The target was R00369, an uncharacterized protein from Rhizobium meliloti, and the sequence used may represent a single domain of it. The site considered here combined parts of helices, strands and loops, with charged side chains lying among small nonpolar ones.

Target sequence: MLYAVLCYNDESVTSAWSKEEDERVMRDLSAVQRKYVEAGKLGPVARLVPTTAAATLRHSAGETIVMDGPFAETKEQLLGFYLIDCASLDEALDFARDLSNANPSTGSYEVRPLALYKPGELPS

The starting design was a helical minibinder of 67 residues that could not be placed on the target with confidence.

Starting sequence: GLNPAEFQRFQEDLLREARARDLTQNQVAGILQSAVDQGVISRRQARLAQLWVIENLTEEERRRFFR

Predicted structure:
């Protein structure tokens, strides 16, 4: 069954990473990704540009409006997501634990099963 | 916020700095957020500047930038 792993972190912390720390984190995350690719379990992966580039469309007073920034001010911001094929929530949490170990700074991983998956045909 | 001429110079300076120092997207976002917090640019200007930097990098530069 497919699970989404939604990755959150405090952008004030991640923006302060040195180049060396950023490179180490990316290297360790790539190793986790390779492990699950080799197991045939890793689906789409997406990493987002920080919320400085975000715009939010919302319905207000019978109209739609576009606001600069994320939908809400939060302690941690969505950085990206993984789709993973797991037999259980516990297995998906093991994957999230591997991600957390690769990035030992503060952060959160929200794991939820997919109700619907349509892979689409997006360019890579 | 900055007037249009000042904002264009700000964007050009940011792109030049990002290239010269090989800045990551996280580091550029941090510079922009700091400028917003200090009242130098608006949140809208930060969004436009972040996107402008991305759009003006080559594809090779973007691969390093998004690392």
């Amino acid at each position: 069954m497919l699970y989404a792993v939604l990755c959150y972190n405090d952008e004030s912390v991640t923006s302060a990473w040195s180049k060396e720390e950023d490179e180490r984190v990316m290297r360790d995350l790539s190793a986790v990704q390779r492990k699950y690719v080799e197991a045939g379990k890793l689906g789409p992966v997406a990493r987002l540009v920080p919320t400085t580039a975000a715009a939010t469309l919302r319905h207000s007073a019978g109209e739609t409006i576009v606001m600069d920034g994320p939908f809400a001010e939060t302690k941690e911001q969505l950085l990206g997501f993984y789709l993973i094929d797991c037999a259980s929530l516990d297995e998906a949490l093991d994957f999230a634990r591997d991600l957390s170990n690769a990035n030992p700074s503060t952060g959160s991983y929200e794991v939820r099963p997919l109700a619907l998956y349509k892979p689409g045909e997006l360019p890579s | 916020g900055l007037n249009p001429a000042e904002f264009q110079r700000f964007q050009e300076d940011l792109l030049r700095e990002a290239r010269a120092r090989d800045l990551t997207q996280n580091q550029v976002a941090g510079i922009l957020q700091s400028a917003v917090d200090q009242g130098v640019i608006s949140r809208r200007q930060a969004r436009l500047a972040q996107l402008w930097v991305i759009e003006n990098l080559t594809e090779e530069e973007r691969r390093r930038f998004f690392r």

All structures and binding changes described here were computed predictions, not measurements. Each candidate was made from the working design, meaning the best sequence up to that point, and was compared with it.

## Candidate 1: position 25

Changing glutamine 25 to lysine, in the binder's second helix, lowered predicted affinity. Neither version had a reliable placement on the target, so no contact could explain why the added positive charge fared worse. The starting sequence remained the working design.

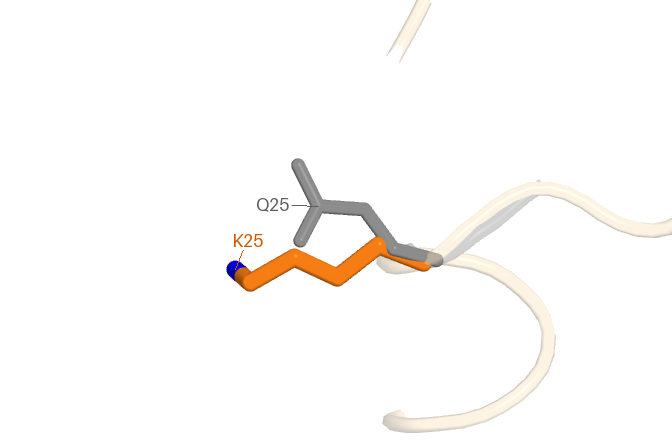
Glutamine 25 to lysine is shown with the old binder laid onto the new pose, the old side chain gray and the new one orange; target residues, blue in close-ups, are too distant to appear here. Only one of the repeated predictions is pictured each time, with dashes for its possible hydrogen bonds; some don't hold up in repeat predictions, and the text doesn't count them.

## Candidate 2: position 65

The replacement of phenylalanine 65 to arginine, in the fourth helix, raised predicted affinity and was carried forward. The binder now took up a defined position on the target, although Arg65 itself made no consistent contact with it. Exchanging an aromatic ring for a charged side chain may have changed how this helix sat within the binder, but the contacts did not reveal the cause.

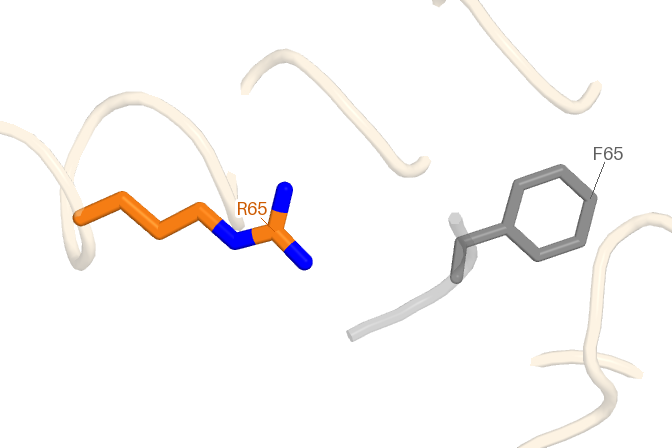
Phenylalanine 65 to arginine is shown with the old binder laid onto the new pose and no target residue near enough to draw.

## Candidate 3: positions 47 and 51

Two replacements in the third helix, arginine 47 to isoleucine and leucine 51 to methionine, together produced a large predicted loss. In the working design, the binder's Arg47 formed a salt bridge with target Asp68 and a backbone-to-backbone hydrogen bond with target Thr52. Both it and Leu51 rested against target Ala53.

The candidate could no longer be placed reliably and was dropped. Isoleucine cannot form a salt bridge, which offered a plausible reason, but its effect could not be separated from that of the methionine.

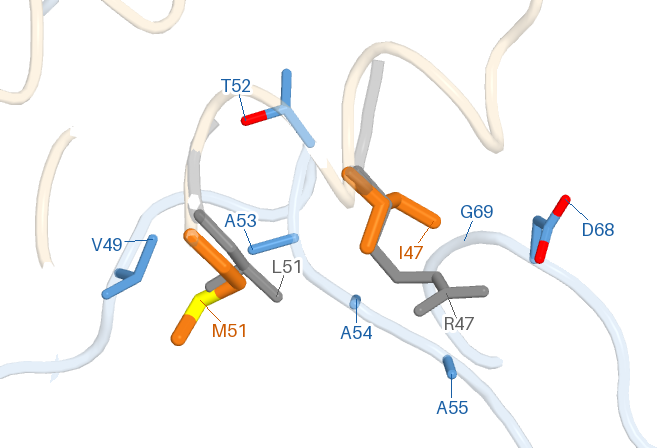
Arginine 47 to isoleucine and leucine 51 to methionine are shown near target residues including Thr52, Ala53, Ala55 and Asp68.

## Candidate 4: position 25

With the change of glutamine 25 to glutamate, the modelled interaction became slightly stronger. Gln25 had only grazed target Val49 and Pro50, whereas Glu25 packed against both. Elsewhere, the binder's Arg43 came into contact with target Asp68.

Glutamate has nearly the shape of glutamine but carries a negative charge. With the target's Arg47 nearby, this region may have preferred an acidic side chain, a reading consistent with the earlier loss for lysine. Glu25 joined the working design.

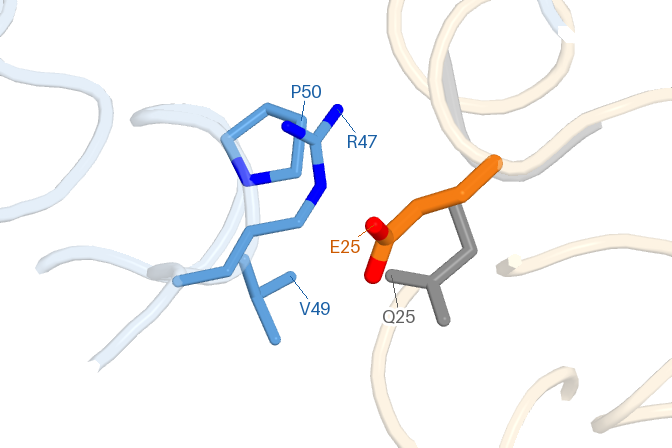
Glutamine 25 to glutamate is shown with target Arg47, Val49 and Pro50.

## Candidate 5: position 26

Changing asparagine 26 to tryptophan, in the second helix, was predicted to be damaging. Asn26 had lain against target Thr14 and formed a hydrogen bond with target Asp22. Tryptophan kept the Thr14 contact and reached target Trp17, Arg47, Pro50 and Leu79, but gave up the hydrogen bond.

Its neighbours were affected too. Binder Ala29 gained contact with target Thr52, while Thr24 lost target Lys19, and Glu25 lost target Val49 and Pro50. The large ring apparently touched more surface at the expense of a better fit around it, and Asn26 was retained.

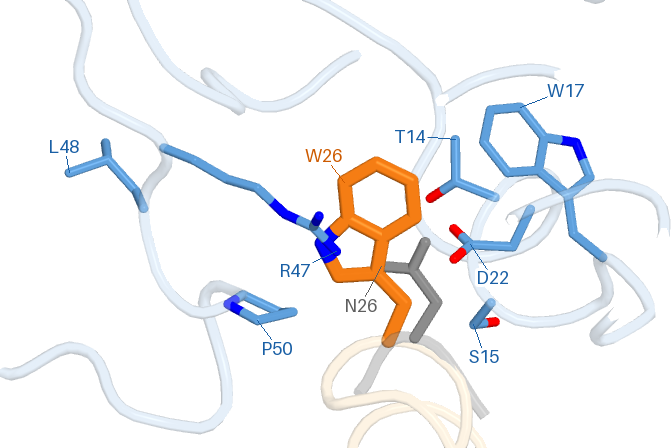
Asparagine 26 to tryptophan is shown among target residues including Thr14, Trp17, Asp22, Arg47 and Pro50.

## Candidate 6: positions 22 and 27

When aspartate 22 to lysine was combined with glutamine 27 to tyrosine, predicted affinity fell sharply. The binder's Asp22, in a loop, had formed a salt bridge with target Lys19. Gln27, in the second helix, had made a hydrogen bond to the backbone of target Trp17.

No dependable binding position remained, and neither replacement was kept. The new lysine could have repelled Lys19, and the rigid tyrosine ring may have been unable to reproduce glutamine's hydrogen bond. Either or both could have been responsible.

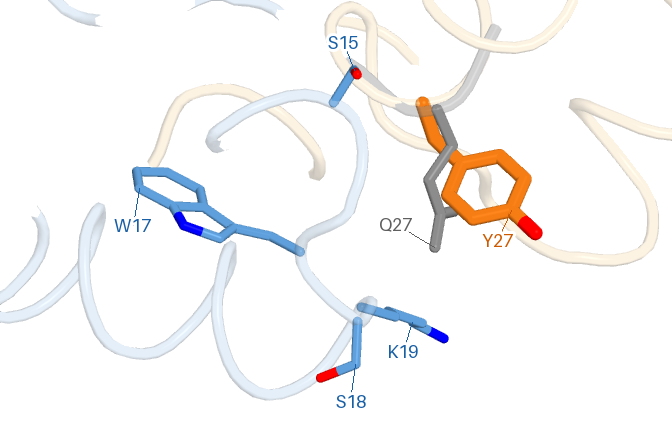
Glutamine 27 to tyrosine is shown with target Ser15, Trp17, Ser18 and Lys19.

## Candidate 7: positions 35 and 53

Alanine 35 to leucine in the second helix, together with valine 53 to glutamine in the third, gave a predicted gain. Neither position touched the target consistently before or after, and the binder's Arg44 even lost its salt bridge to target Asp68, so the contacts did not explain the result.

An effect within the binder was possible, since glutamine generally suits a helix better than valine and leucine offers more packing surface than alanine. Both replacements entered the working design, with their separate contributions unknown.

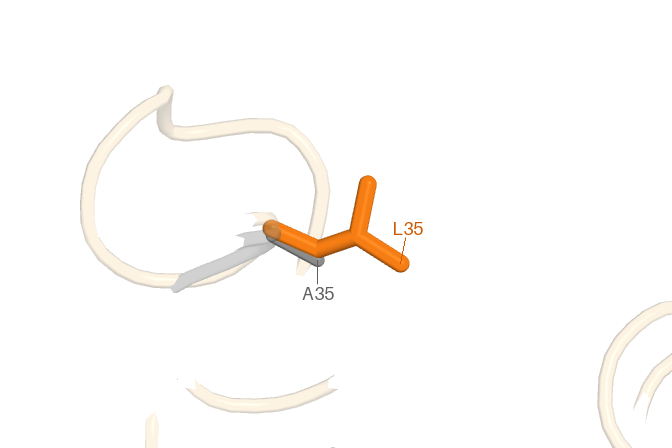
Alanine 35 to leucine is shown with no target residue close enough to appear.

## Candidate 8: positions 7 and 22

The pairing of phenylalanine 7 to leucine with aspartate 22 to glutamine was predicted to be slightly advantageous, and both were carried forward. Position 7, in the first helix, had no lasting target contact with either side chain. Gln22 still leaned against target Lys19 but, being neutral, no longer formed a salt bridge with it. Meanwhile, binder Arg44 recovered its salt bridge to target Asp68, which may have offset that loss. This comparison alone could not assign the gain to either replacement.

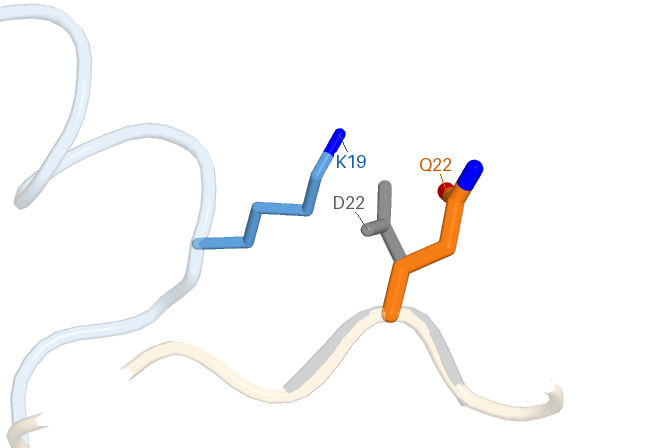
Aspartate 22 to glutamine is shown beside target Lys19.

## Candidate 9: positions 24 and 27

Changing threonine 24 to asparagine and glutamine 27 to tyrosine made the modelled interaction much weaker. Thr24, in the loop before the second helix, had nestled against target Lys19 and Asp22, while Gln27 supplied the hydrogen bond to the target's Trp17 backbone. The candidate lacked a reliable placement and was set aside.

Tyr27 had now appeared in two large predicted losses. That cast suspicion on it, although each time a second interface residue had changed as well.

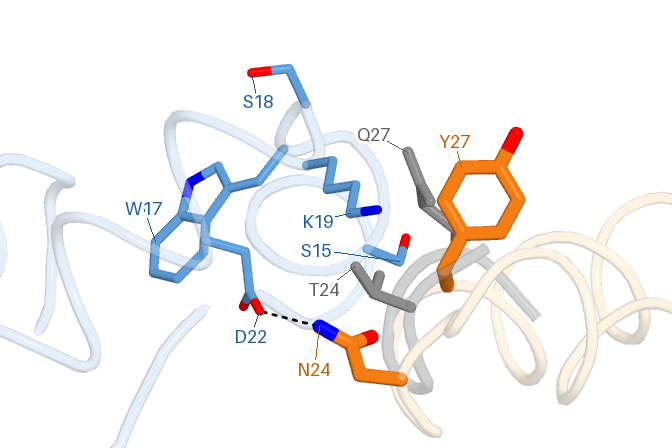
Threonine 24 to asparagine and glutamine 27 to tyrosine are shown with target Ser15, Trp17, Ser18, Lys19 and Asp22.

## Candidate 10: position 44

Arginine 44 to asparagine, in the third helix, brought a large predicted loss. Arg44 had both packed against target Asp68 and paired with its charge, and without it the binder's position became uncertain. The shorter, neutral asparagine probably lacked the reach and attraction needed there. Candidate 7 had advanced without this salt bridge, so the arginine's value may have extended beyond that one bond. Arg44 stayed.

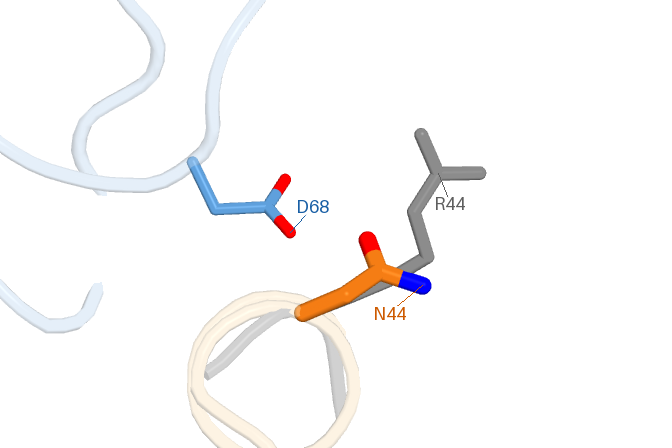
Arginine 44 to asparagine is shown beside target Asp68.

## Candidate 11: position 62

After the change of arginine 62 to lysine, in the fourth helix, predicted affinity fell slightly. Neither side chain engaged the target steadily. Elsewhere, binder Glu25 gained a salt bridge to target Arg47 but lost its packing against target Val49. Binder Arg65 gained a backbone hydrogen bond with that same target arginine, while their positive charges came close together. These opposing shifts gave no clear explanation, and the working design kept Arg62.

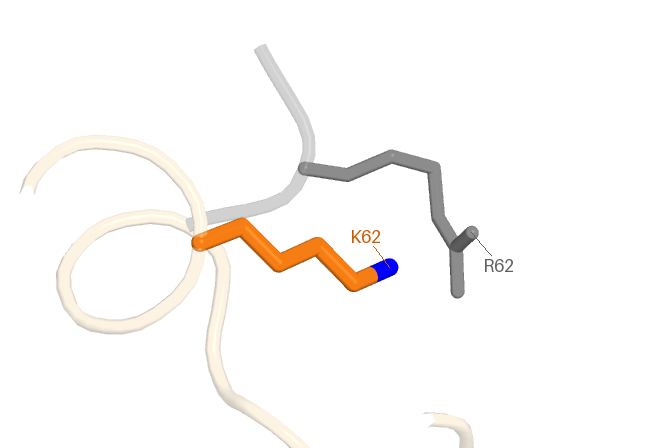
Arginine 62 to lysine is shown without target residues, none being close enough to draw.

## Candidate 12: position 22

Returning glutamine 22 to aspartate slightly weakened the modelled interaction. The salt bridge to target Lys19 came back, and target Arg47 gained a salt bridge with binder Glu25 and a backbone hydrogen bond with binder Arg65. However, binder Arg64 now lay near target Lys19, a possible source of repulsion.

Because Leu7 was unchanged, this candidate isolated a small preference for glutamine at position 22, which was retained. It also showed that added salt bridges did not necessarily raise predicted affinity.

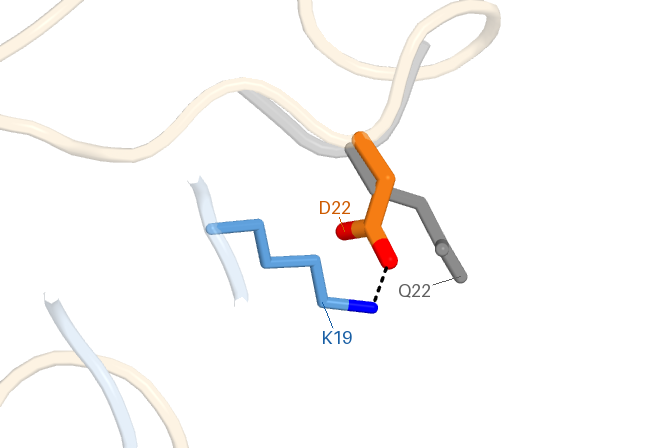
Glutamine 22 to aspartate is shown beside target Lys19.

## Candidate 13: position 47

The replacement of arginine 47 to alanine was predicted to be severely damaging. The binder's Arg47 had lain across target Ala53 and Ala55, paired with Asp68 and bonded through its backbone to that of Thr52. The alanine version had no trustworthy placement and was discarded. Alanine suits helices and can make the same backbone bond, so the loss pointed to the long, charged side chain.

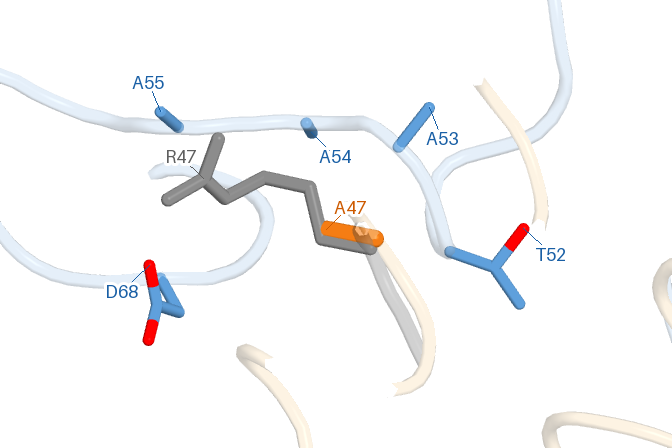
Arginine 47 to alanine is shown with target Thr52, Ala53, Ala54, Ala55 and Asp68.

## Candidate 14: position 26

Changing asparagine 26 to glutamine caused a steep fall in predicted affinity. Gln26 touched target Thr14 and Ser15 but made no hydrogen bond to target Asp22. New contacts from binder Gln22, Glu25 and Ala29, to target Lys19, Arg47 and Thr52 respectively, did not compensate.

Glutamine carries the same amide as asparagine on a chain one carbon longer. Since both it and tryptophan lost the Asp22 bond, this position seemed to need a polar group at just the right distance. Asn26 remained in place.

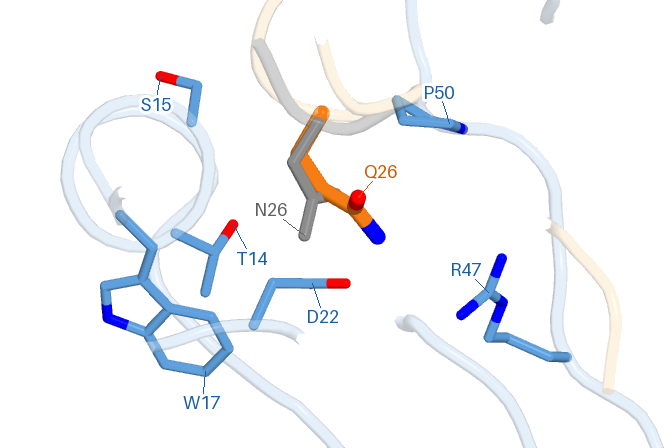
Asparagine 26 to glutamine is shown among target residues including Thr14, Ser15 and Asp22.

## Candidate 15: position 47

With arginine 47 to histidine, the modelled interaction became far weaker. His47 preserved the backbone bond to target Thr52 and the packing against Ala53, and added a hydrogen bond to the Ala53 backbone. It lost the contact with target Ala55 and the salt bridge to Asp68. Elsewhere, binder Gln22 gained a hydrogen bond to target Lys19, and Glu25 lost contact with target Val49.

Histidine is shorter than arginine and usually neutral. Taken with the alanine and isoleucine candidates, the result suggested that reach and positive charge mattered here, and Arg47 was kept.

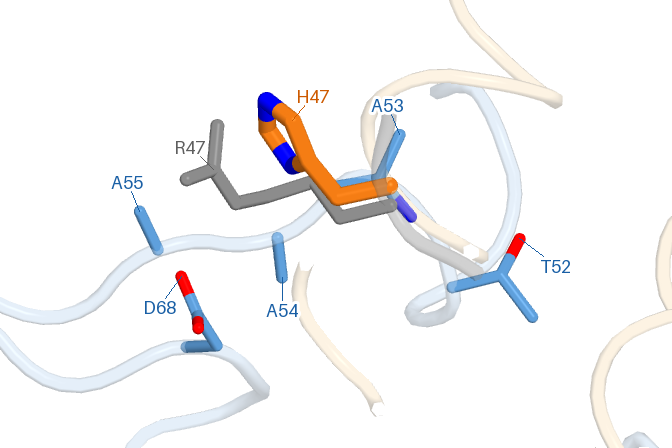
Arginine 47 to histidine is shown with target Thr52, Ala53, Ala54, Ala55 and Asp68.

## Candidate 16: positions 26 and 44

Combining asparagine 26 to serine with arginine 44 to aspartate led to a large predicted loss. The binder could not be positioned with confidence, and neither replacement was adopted. Serine may have been too short to take over the hydrogen bond to target Asp22, while aspartate put a negative charge where arginine had paired with target Asp68. Their individual effects could not be separated.

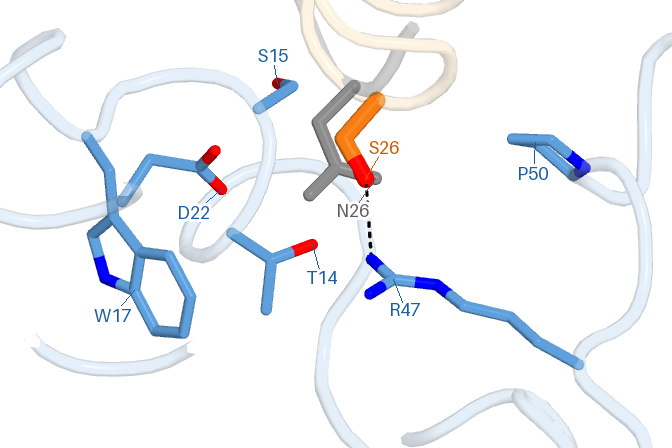
Asparagine 26 to serine is shown among target residues including Thr14, Ser15, Trp17 and Asp22.

## The resulting design

Candidate 8 was the best overall, with a far higher predicted affinity than the start and an interface modelled with moderate confidence. It carried phenylalanine 7 to leucine, aspartate 22 to glutamine, glutamine 25 to glutamate, alanine 35 to leucine, valine 53 to glutamine and phenylalanine 65 to arginine.

Final sequence: GLNPAELQRFQEDLLREARARQLTENQVAGILQSLVDQGVISRRQARLAQLWQIENLTEEERRRRFR

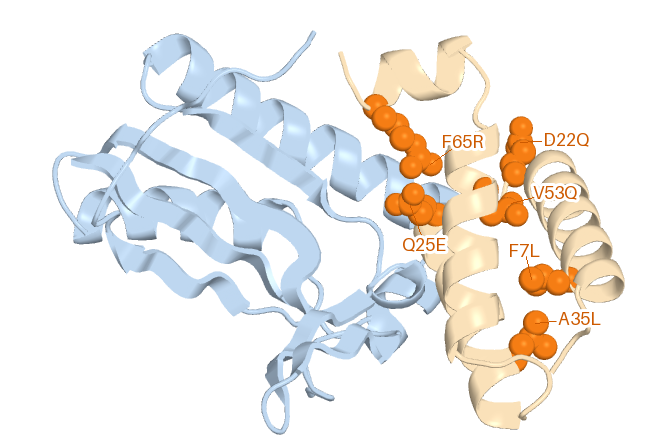
The whole final complex is shown with the target pale blue, the binder pale orange and the side chains that differ from the start as orange spheres.

## What the predictions favored

In the binder's third helix, the predictions favored long, positive side chains facing target Asp68, particularly Arg44 and Arg47. Arg43 also touched Asp68 and formed a salt bridge with target Glu73. Binder Gln50, Leu51 and Ile54 together covered target Val49 and Ala53, with Gln50 hydrogen bonding to Thr52, although these supporting positions were never varied alone.

In the second helix and the loop before it, the predictions favored closely fitting polar residues: Asn26 bonding to target Asp22, Gln27 reaching the target's Trp17 backbone, and Thr24 against target Lys19 and Asp22. The evidence was firmest for Asn26, since the other two were changed only in pairs. Smaller preferences emerged for neutral Gln22 and for acidic Glu25, which shared the target's Pro50 with binder Ala29. Away from the contact surface, Arg65 and the Leu35 and Gln53 pair were also favored.

The changes to avoid, by these predictions, were shortening or neutralizing the arginines at binder positions 44 and 47, enlarging Asn26 even by one carbon, and probably placing tyrosine at position 27.